A nanobody against a hemerythrin-like domain-containing protein from Bacillota

Target sequence: MRAEFDESLVTGNEMIDSQHKELIDKINKLLDSCETSKDKVVSVKTLDYLADYTEFHFGEEEKLQEEITYPGVEKHKEEHEKLRQVVRDLYNMLEEEEGPSAAFVEAVNKNVVEWLYNHIKTFDRSVAEYKFMHENGERL

Starting nanobody: QLQLVESGGGLVQAGGSMRLSCAASGTVSPGVMGWHRQAPGKQRELVAKIFALRTEYDDSVKGRFTISRDNTKNTVYLQMNSLKVEDTAVYYCAAGENALSDFAYWGQGTQVTVSS

Modelled complex:
Amino acid sequence: MRAEFDESLVTGNEMIDSQHKELIDKINKLLDSCETSKDKVVSVKTLDYLADYTEFHFGEEEKLQEEITYPGVEKHKEEHEKLRQVVRDLYNMLEEEEGPSAAFVEAVNKNVVEWLYNHIKTFDRSVAEYKFMHENGERL
Amino acid sequence: QLQLVESGGGLVQAGGSMRLSCAASGTVSPGVMGWHRQAPGKQRELVAKIFALRTEYDDSVKGRFTISRDNTKNTVYLQMNSLKVEDTAVYYCAAGENALSDFAYWGQGTQVTVSS
């Protein structure tokens, strides 16, 4: 029911790992708010906070990718846009359902939490590995 | 910590359009930005606000005003179309540190005058 930052999510980059922990915390706060309140306004504000941090995090990842000339930047940006659309869909669900429903909670778990885990394990880890190798000059 | 610089105000005929801009700079990246206005003899009122992925509007401006944000510059815009004399006011840019914050940072204001 709640996301956890475990060793399977460690990328090895301190900034990225720290921001992923904060993202997970904000996702869990959204899920917690759905258990304690059915008020649409509470859920919208909590989602606003998650969306705000998500944009900050995406900005920091894209800045890192530019700094190291990461060749996969366009694919990474496409993945970020997919999450933006998921969040927009979550806002629509809150409006249509007048608050957090079981379907809203399922969508957060399925479309945000699972996305985040797969994104970290595939895309963010690859960026961190590229940065390490680029700075050490040993391999491409 | 956060400075707001407004631009774009002035005189416009009723039915016309005008675009306001507000650039935010400083050590804090604002999570919420917005526009308020104060007409002569009235209280300051919210016009529009923008979060990372959603917007809110006062009912009196829905369909006529559009708030937008440049994701790279922390700059917010207010496109005002189909302007009415009743839109005449000093328009203030405002910002909060995060999406949960009240507006703590305010610009100096820019005058918008709509003539009939």
């Amino acid at each position: 029911m709640r996301a956890e930052f475990d060793e399977s999510l460690v990328t090895g980059n301190e900034m990225i790992d720290s921001q992923h922990k904060e993202l997970i915390d904000k996702i869990n706060k959204l899920l917690d708010s759905c258990e304690t309140s059915k008020d649409k306004v509470v859920s919208v504000k909590t989602l606003d906070y998650l969306a705000d941090y998500t944009e900050f995090h995406f900005g920091e990842e894209e800045k890192l990718q530019e700094e190291i000339t990461y060749p996969g930047v366009e694919k990474h940006k496409e993945e970020h846009e997919k999450l933006r659309q998921v969040v927009r869909d979550l806002y629509n669900m809150l409006e249509e359902e007048e608050g957090p429903s079981a379907a809203f909670v399922e969508a957060v778990n399925k479309n945000v939490v699972e996305w985040l885990y797969n994104h970290i394990k595939t895309f963010d880890r690859s960026v961190a590995e590229y940065k390490f190798m680029h700075e050490n000059g040993e391999r491409l | 910590q956060l400075q707001l610089v407004e631009s774009g105000g002035g005189l416009v005929q009723a039915g016309g359009s005008m675009r306001l801009s507000c650039a935010a700079s400083g050590t804090v990246s604002p999570g919420v930005m917005g526009w308020h206005r104060q007409a002569p003899g009235k209280q300051r009122e919210l016009v529009a606000k923008i979060f990372a992925l959603r917007t809110e509007y006062d009912d009196s401006v829905k369909g006529r005003f559009t708030i937008s944000r440049d994701n790279t510059k922390n700059t917010v815009y207010l496109q005002m179309n189909s302007l009415k004399v009743e839109d005449t006011a000093v328009y203030y840019c405002a910002a909060g540190e995060n999406a949960l914050s009240d507006f703590a940072y305010w610009g100096q204001g820019t005058q918008v005058t709509v003539s009939s």

The site lay on the target's helices, where acidic Asp48, Asp52 and Glu55 ran alongside aromatic Tyr49, Tyr53 and Phe56, with Ala51, Val87 and Tyr91 nearby. The binder approached through its CDR2 and CDR3 loops. Residues are numbered sequentially along each chain, not by an antibody scheme. All structures and changes in binding were computed from predicted interfaces, not measured.

Step 1. With tyrosine in place of Gly31 and histidine in place of Ala52, the binder was predicted to fall far short of the starting design. Gly31 had grazed target Asp52, and Ala52 had rested against target Ala51 and Glu55. The larger rings may have crowded the interface, but no reliable pose emerged to show it.

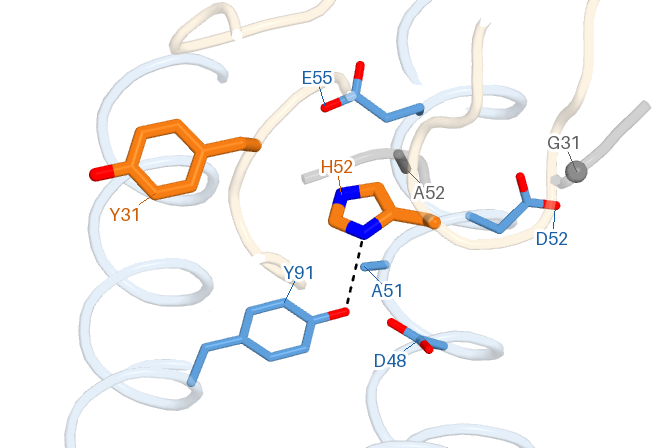
Tyrosine in place of Gly31 and histidine in place of Ala52, with old side chains gray, new ones orange, and target residues, including Ala51, Asp52 and Glu55, blue. Only one of the repeated predictions is pictured each time, with dashes for its possible hydrogen bonds; the discussion ignores those that don't recur across predictions.

Step 2. Lysine in place of Ala52 and threonine in place of Asn98 were evaluated together, and predicted binding was much weaker. Ala52 had touched target Ala51 and Glu55, and Asn98 target Tyr49. Despite the nearby acids that might have welcomed a lysine, the variant could not be placed with confidence.

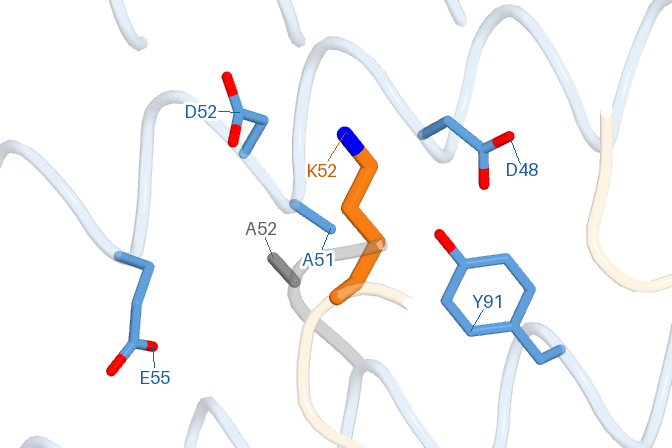
Lysine in place of Ala52, with target Ala51, Asp52 and Glu55.

Step 3. The consequence of leucine in place of Gly31 was weakened binding in the model. The leucine reached from CDR1 to target Asp52 and Phe56, the pose shifted, and the backbone of binder Ala99 gained a hydrogen bond to Asp52. These added contacts did not explain the loss.

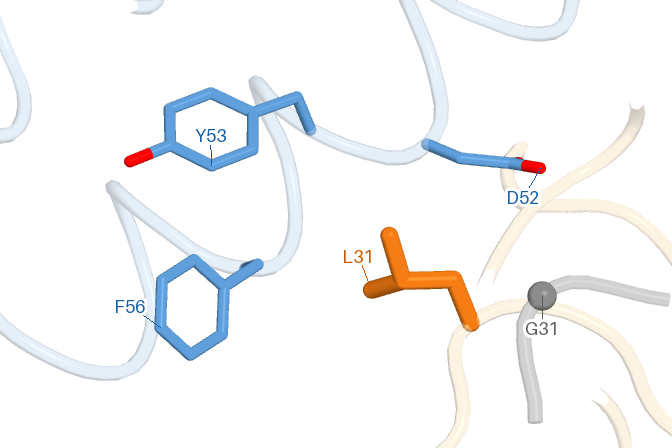
Leucine in place of Gly31, with target Asp52, Tyr53 and Phe56.

Step 4. The variant with asparagine in place of Ala52 and tyrosine in place of Leu53 showed a loss in predicted affinity. Leu53 had covered target Ala51 and Val87, a nonpolar patch that may have suited the added polar groups poorly. There was no dependable pose, and neither replacement could be blamed alone.

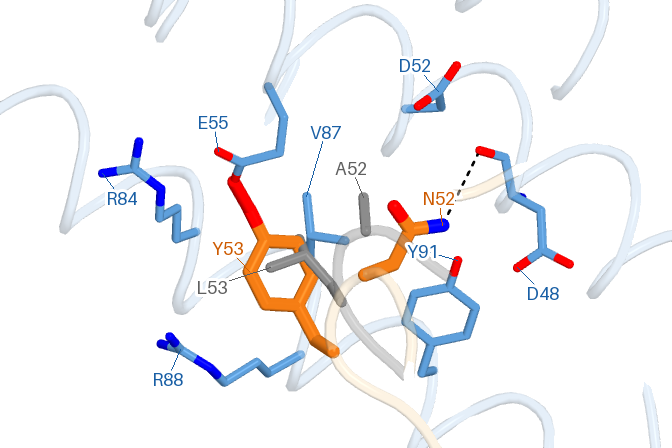
Asparagine in place of Ala52 and tyrosine in place of Leu53, with target Glu55, Val87 and Tyr91.

Step 5. What phenylalanine in place of Arg54 and arginine in place of Ala99 did was sharply reduce predicted binding. Both original residues had touched target Asp48, Arg54 through a salt bridge that phenylalanine could not form. That loss probably contributed, although the new pose was uncertain.

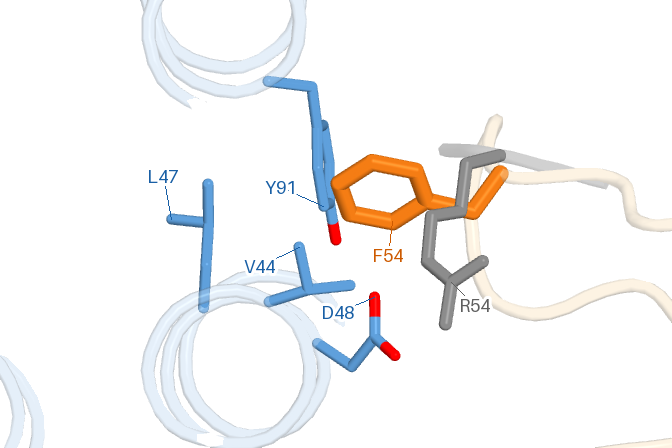
Phenylalanine in place of Arg54, laid onto the earlier pose, with target Val44, Asp48 and Tyr91.

Step 6. Assessed with glutamate in place of Leu53 and valine in place of Leu100, the binder was predicted to underperform badly, and it found no clear pose. Glutamate brought a charge to the position facing target Ala51 and Val87, plausibly a costly mismatch. Valine shortened a side chain that had lain against target Lys45 and Tyr49.

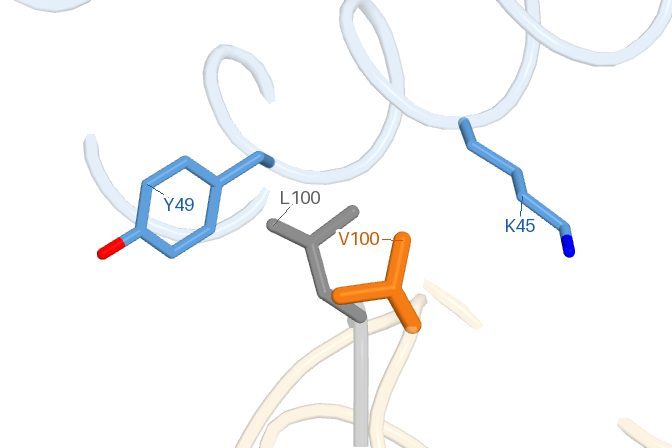
Valine in place of Leu100, laid onto the earlier pose, with target Lys45 and Tyr49.

Step 7. A binder with proline in place of Phe51 and serine in place of Leu53 was expected to bind far more weakly. Phe51 had leaned on target Asp48. Proline may have distorted CDR2, and serine offered little to cover target Val87, but no trustworthy pose tested either explanation.

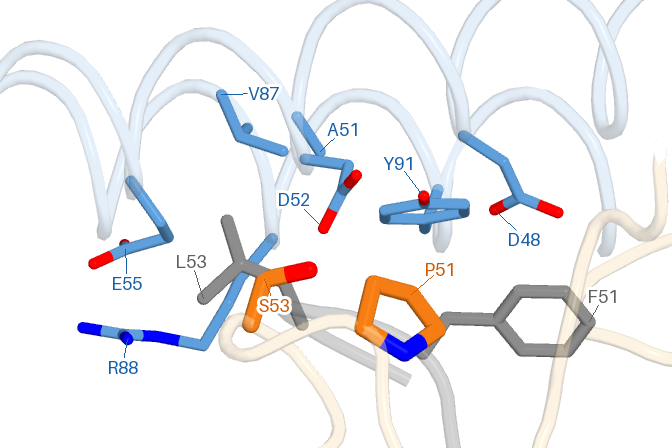
Proline in place of Phe51 and serine in place of Leu53, with target Asp48, Ala51 and Val87.

Step 8. The consequence of leucine in place of both Gly31 and Phe51 was roughly preserved binding in the model. In a shifted pose, Leu31 met target Asp52 and Leu51 kept the contact with target Asp48. Comparison with step 3 suggested that Leu51 offset the cost of Leu31. The starting design remained the best so far.

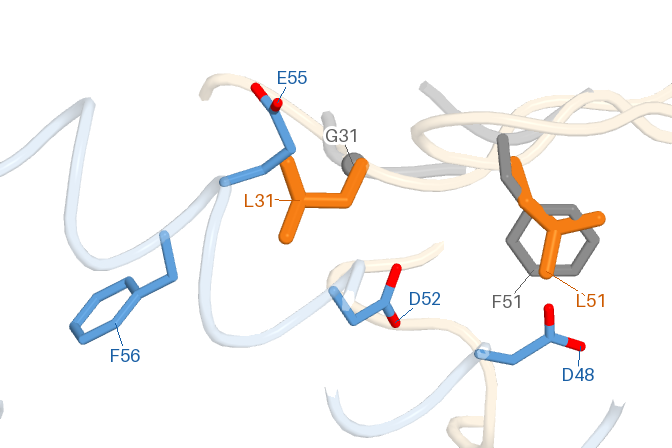
Leucine in place of Gly31 and Phe51, with target Asp48 and Asp52 and the old binder laid onto the new pose.

Step 9. The variant with glutamate in place of Arg54 and glycine in place of Thr55 showed a large loss in computed affinity. Thr55 had made no lasting contact, whereas Arg54 had paired with target Asp48. Reversing that charge probably turned attraction into repulsion, though the pose was unresolved.

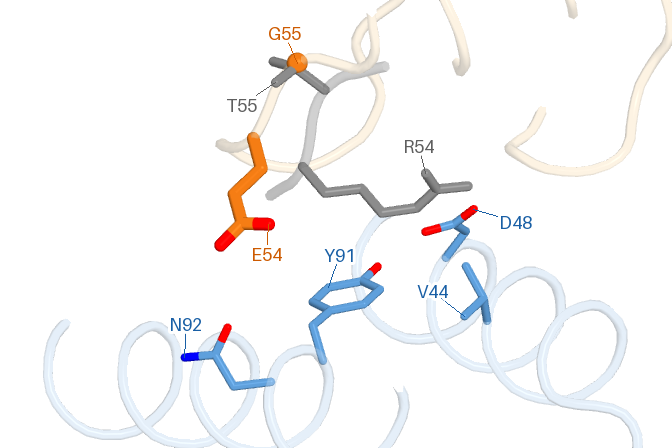
Glutamate in place of Arg54 and glycine in place of Thr55, laid onto the earlier pose, with target Val44, Asp48 and Tyr91.

Step 10. What arginine in place of Phe51 did was boost predicted binding. Where the ring had merely rested on target Asp48, arginine added salt bridges to Asp48 and Asp52. The pose shifted, bringing binder Asn98 onto target Phe56 and binder Glu56 close to the like charge of Asp48. The new ion pairs apparently outweighed that repulsion, and Arg51 was carried forward.

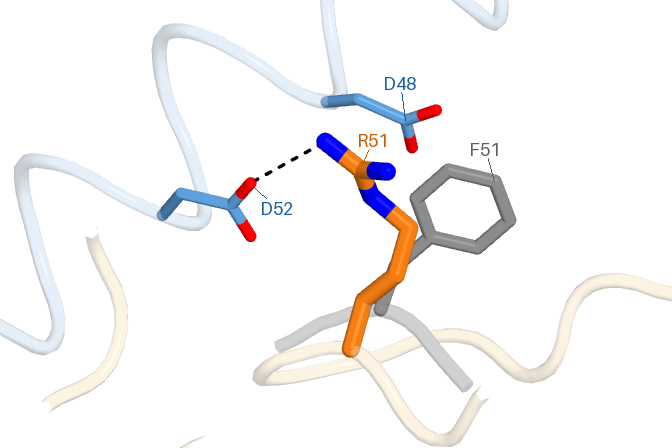
Arginine in place of Phe51, with target Asp48 and Asp52.

Step 11. With tyrosine in place of Arg54, the binder was predicted to underperform the best design so far. Arginine had bridged to target Asp48 while lying along Val44 and Tyr91. Tyrosine instead met target Arg88 in a different pose, which suggested that Arg54 helped to orient the binder.

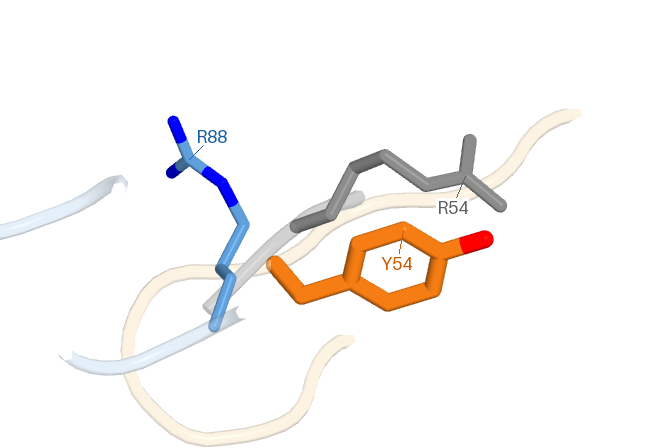
Tyrosine in place of Arg54, with target Arg88 and the old binder laid onto the new pose.

Step 12. Isoleucine in place of Leu53 was evaluated, and modelled binding was weaker. The side chain kept target Arg84 and Val87 and reached Arg88 and Tyr91, but left Ala51, while binder Arg51 lost its bridge to target Asp48. Branching nearer the backbone may have nudged the loop out of position.

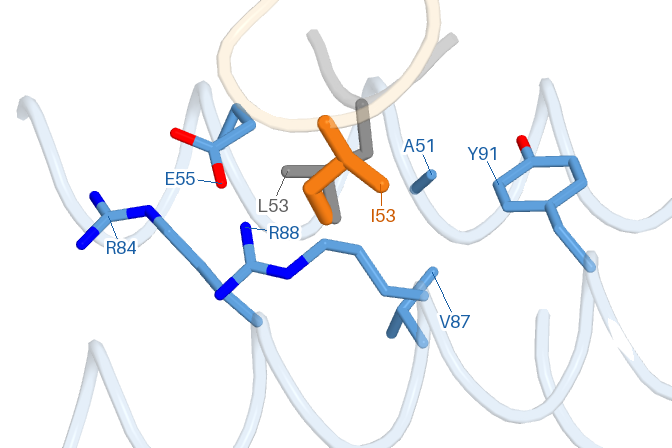
Isoleucine in place of Leu53, with target Ala51, Arg84, Val87, Arg88 and Tyr91.

Step 13. The result of threonine in place of Arg54 and arginine in place of Leu100 was essentially preserved binding in the model. The pose, however, was different. Thr54 formed hydrogen bonds to target Asp52, while binder position 100 left target Asp52, Tyr53 and Phe56 for Gly59, Lys63 and a salt bridge with Glu66. These contacts may have compensated for those lost, but neither replacement was kept.

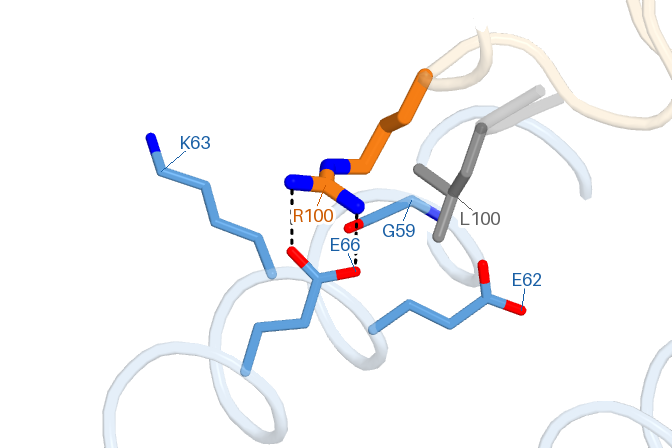
Arginine in place of Leu100, with target Gly59, Lys63 and Glu66 and the old binder laid onto the new pose.

Step 14. The variant with phenylalanine in place of Leu53 and aspartate in place of Ser101 showed a gain in predicted affinity. The ring retained target Ala51, Arg84 and Val87 and extended to Glu55, Arg88 and Tyr91, while the backbone of binder Ala52 gained a hydrogen bond to target Asp52. Asp101 brushed target Tyr49, where serine had lacked a regular partner. Broader packing was a plausible cause, but the replacements were not separated, and both were carried forward.

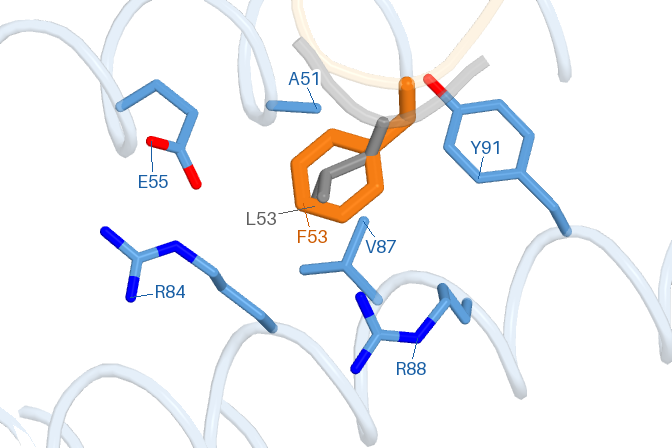
Phenylalanine in place of Leu53, with target Ala51, Glu55, Arg84, Val87, Arg88 and Tyr91.

Step 15. What methionine in place of Arg51 did was reduce predicted binding. Methionine still touched target Asp48, but the salt bridges to Asp48 and Asp52 vanished, and binder Asn98 slipped off target Phe56. A long side chain without the charge was apparently not enough.

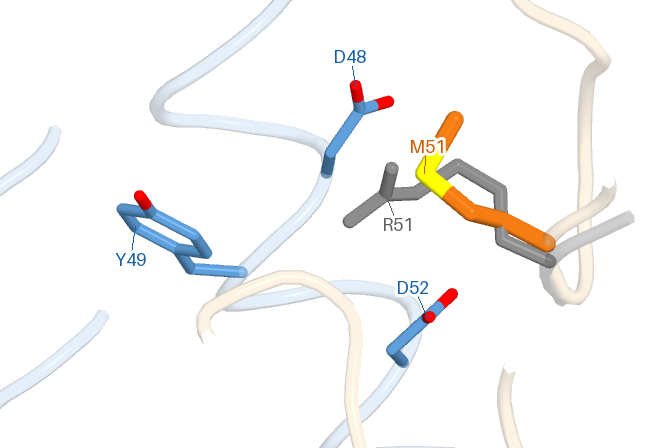
Methionine in place of Arg51, with target Asp48, Tyr49 and Asp52.

Step 16. Assessed with leucine in place of Asn98 and arginine in place of Leu100, the binder was predicted to outperform the best design so far. Asparagine had touched only target Phe56, whereas leucine spread across Asp52, Tyr53 and Phe56, plausibly a better match for the aromatic surface. Leu100 had by then lost its contacts, and Arg100 only grazed target Tyr49. Binder Glu56 also drew away from target Asp48. Both replacements were kept.

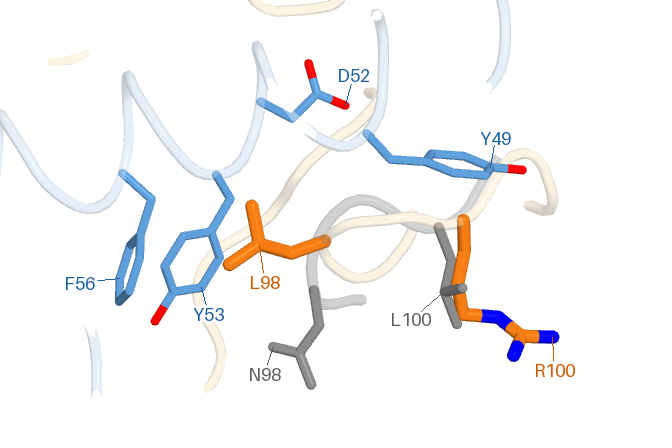
Leucine in place of Asn98 and arginine in place of Leu100, with target Tyr49, Asp52, Tyr53 and Phe56 and the old binder laid onto the new pose.

Step 17. A binder with alanine in place of Leu98 was expected to bind more weakly. Alanine reached target Phe56 but not Asp52 or Tyr53, and binder Ala99 parted from target Tyr49. Since Arg100 was still present, this pointed to a contribution from the leucine's own bulk.

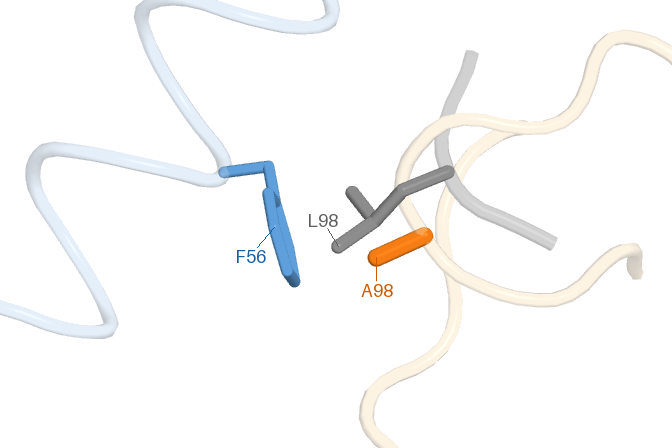
Alanine in place of Leu98, with target Phe56 and the old binder laid onto the new pose.

Step 18. The consequence of glycine in place of both Arg51 and Ala99 was greatly weakened binding in the model. Position 51 lost its salt bridges, position 99 lost target Tyr49, and binder Leu98 withdrew from target Asp52. Greater loop flexibility may have added to the cost.

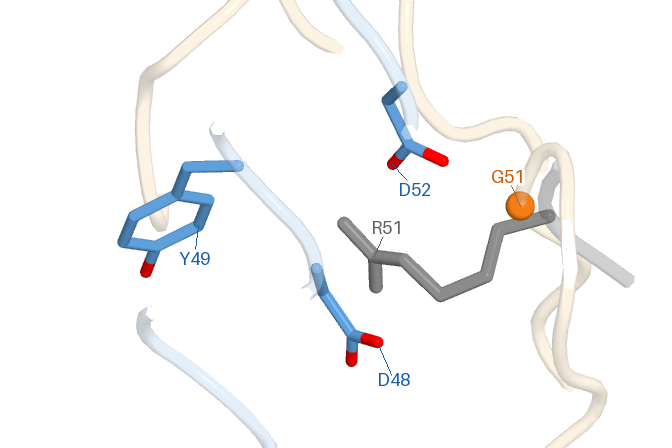
Glycine in place of Arg51, with target Asp48, Tyr49 and Asp52.

The best design overall came from step 16. It carried Arg51, Phe53, Leu98, Arg100 and Asp101, and was predicted to bind far better than the start. In its confidently modelled interface, Asp101 formed a salt bridge with target Lys45 and a hydrogen bond to target Tyr49.

Final sequence: QLQLVESGGGLVQAGGSMRLSCAASGTVSPGVMGWHRQAPGKQRELVAKIRAFRTEYDDSVKGRFTISRDNTKNTVYLQMNSLKVEDTAVYYCAAGELARDDFAYWGQGTQVTVSS

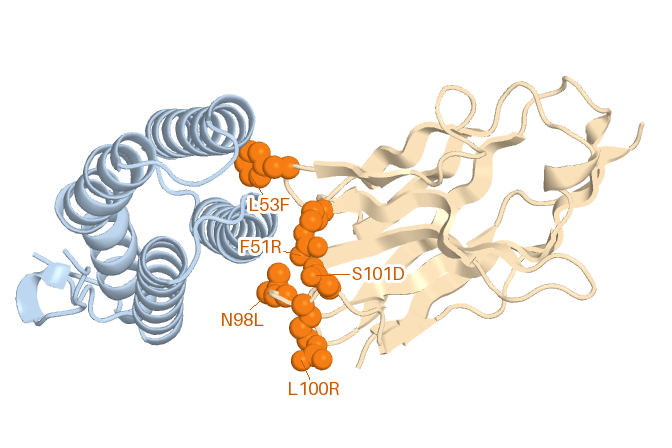
The final complex, with the target pale blue, the binder pale orange and the side chains that differ from the start as orange spheres.

The predictions favored a binder that met the target's acids with positive charge and covered the surfaces beside them with nonpolar bulk. In CDR2 this meant arginine at 51 for target Asp48 and Asp52, arginine at 54 for Asp48, and phenylalanine at 53 across target Ala51, Val87 and Tyr91. In CDR3 it meant leucine at 98 against target Tyr53 and Phe56, probably aided by aspartate at 101 beside target Lys45. The predictions disfavored removing the charge at binder position 51, shortening 98, or putting isoleucine at 53, and Arg54 was replaced without loss only in a different pose. Variants with larger residues at 52 or polar ones at 53 also fared poorly, although each carried a second replacement.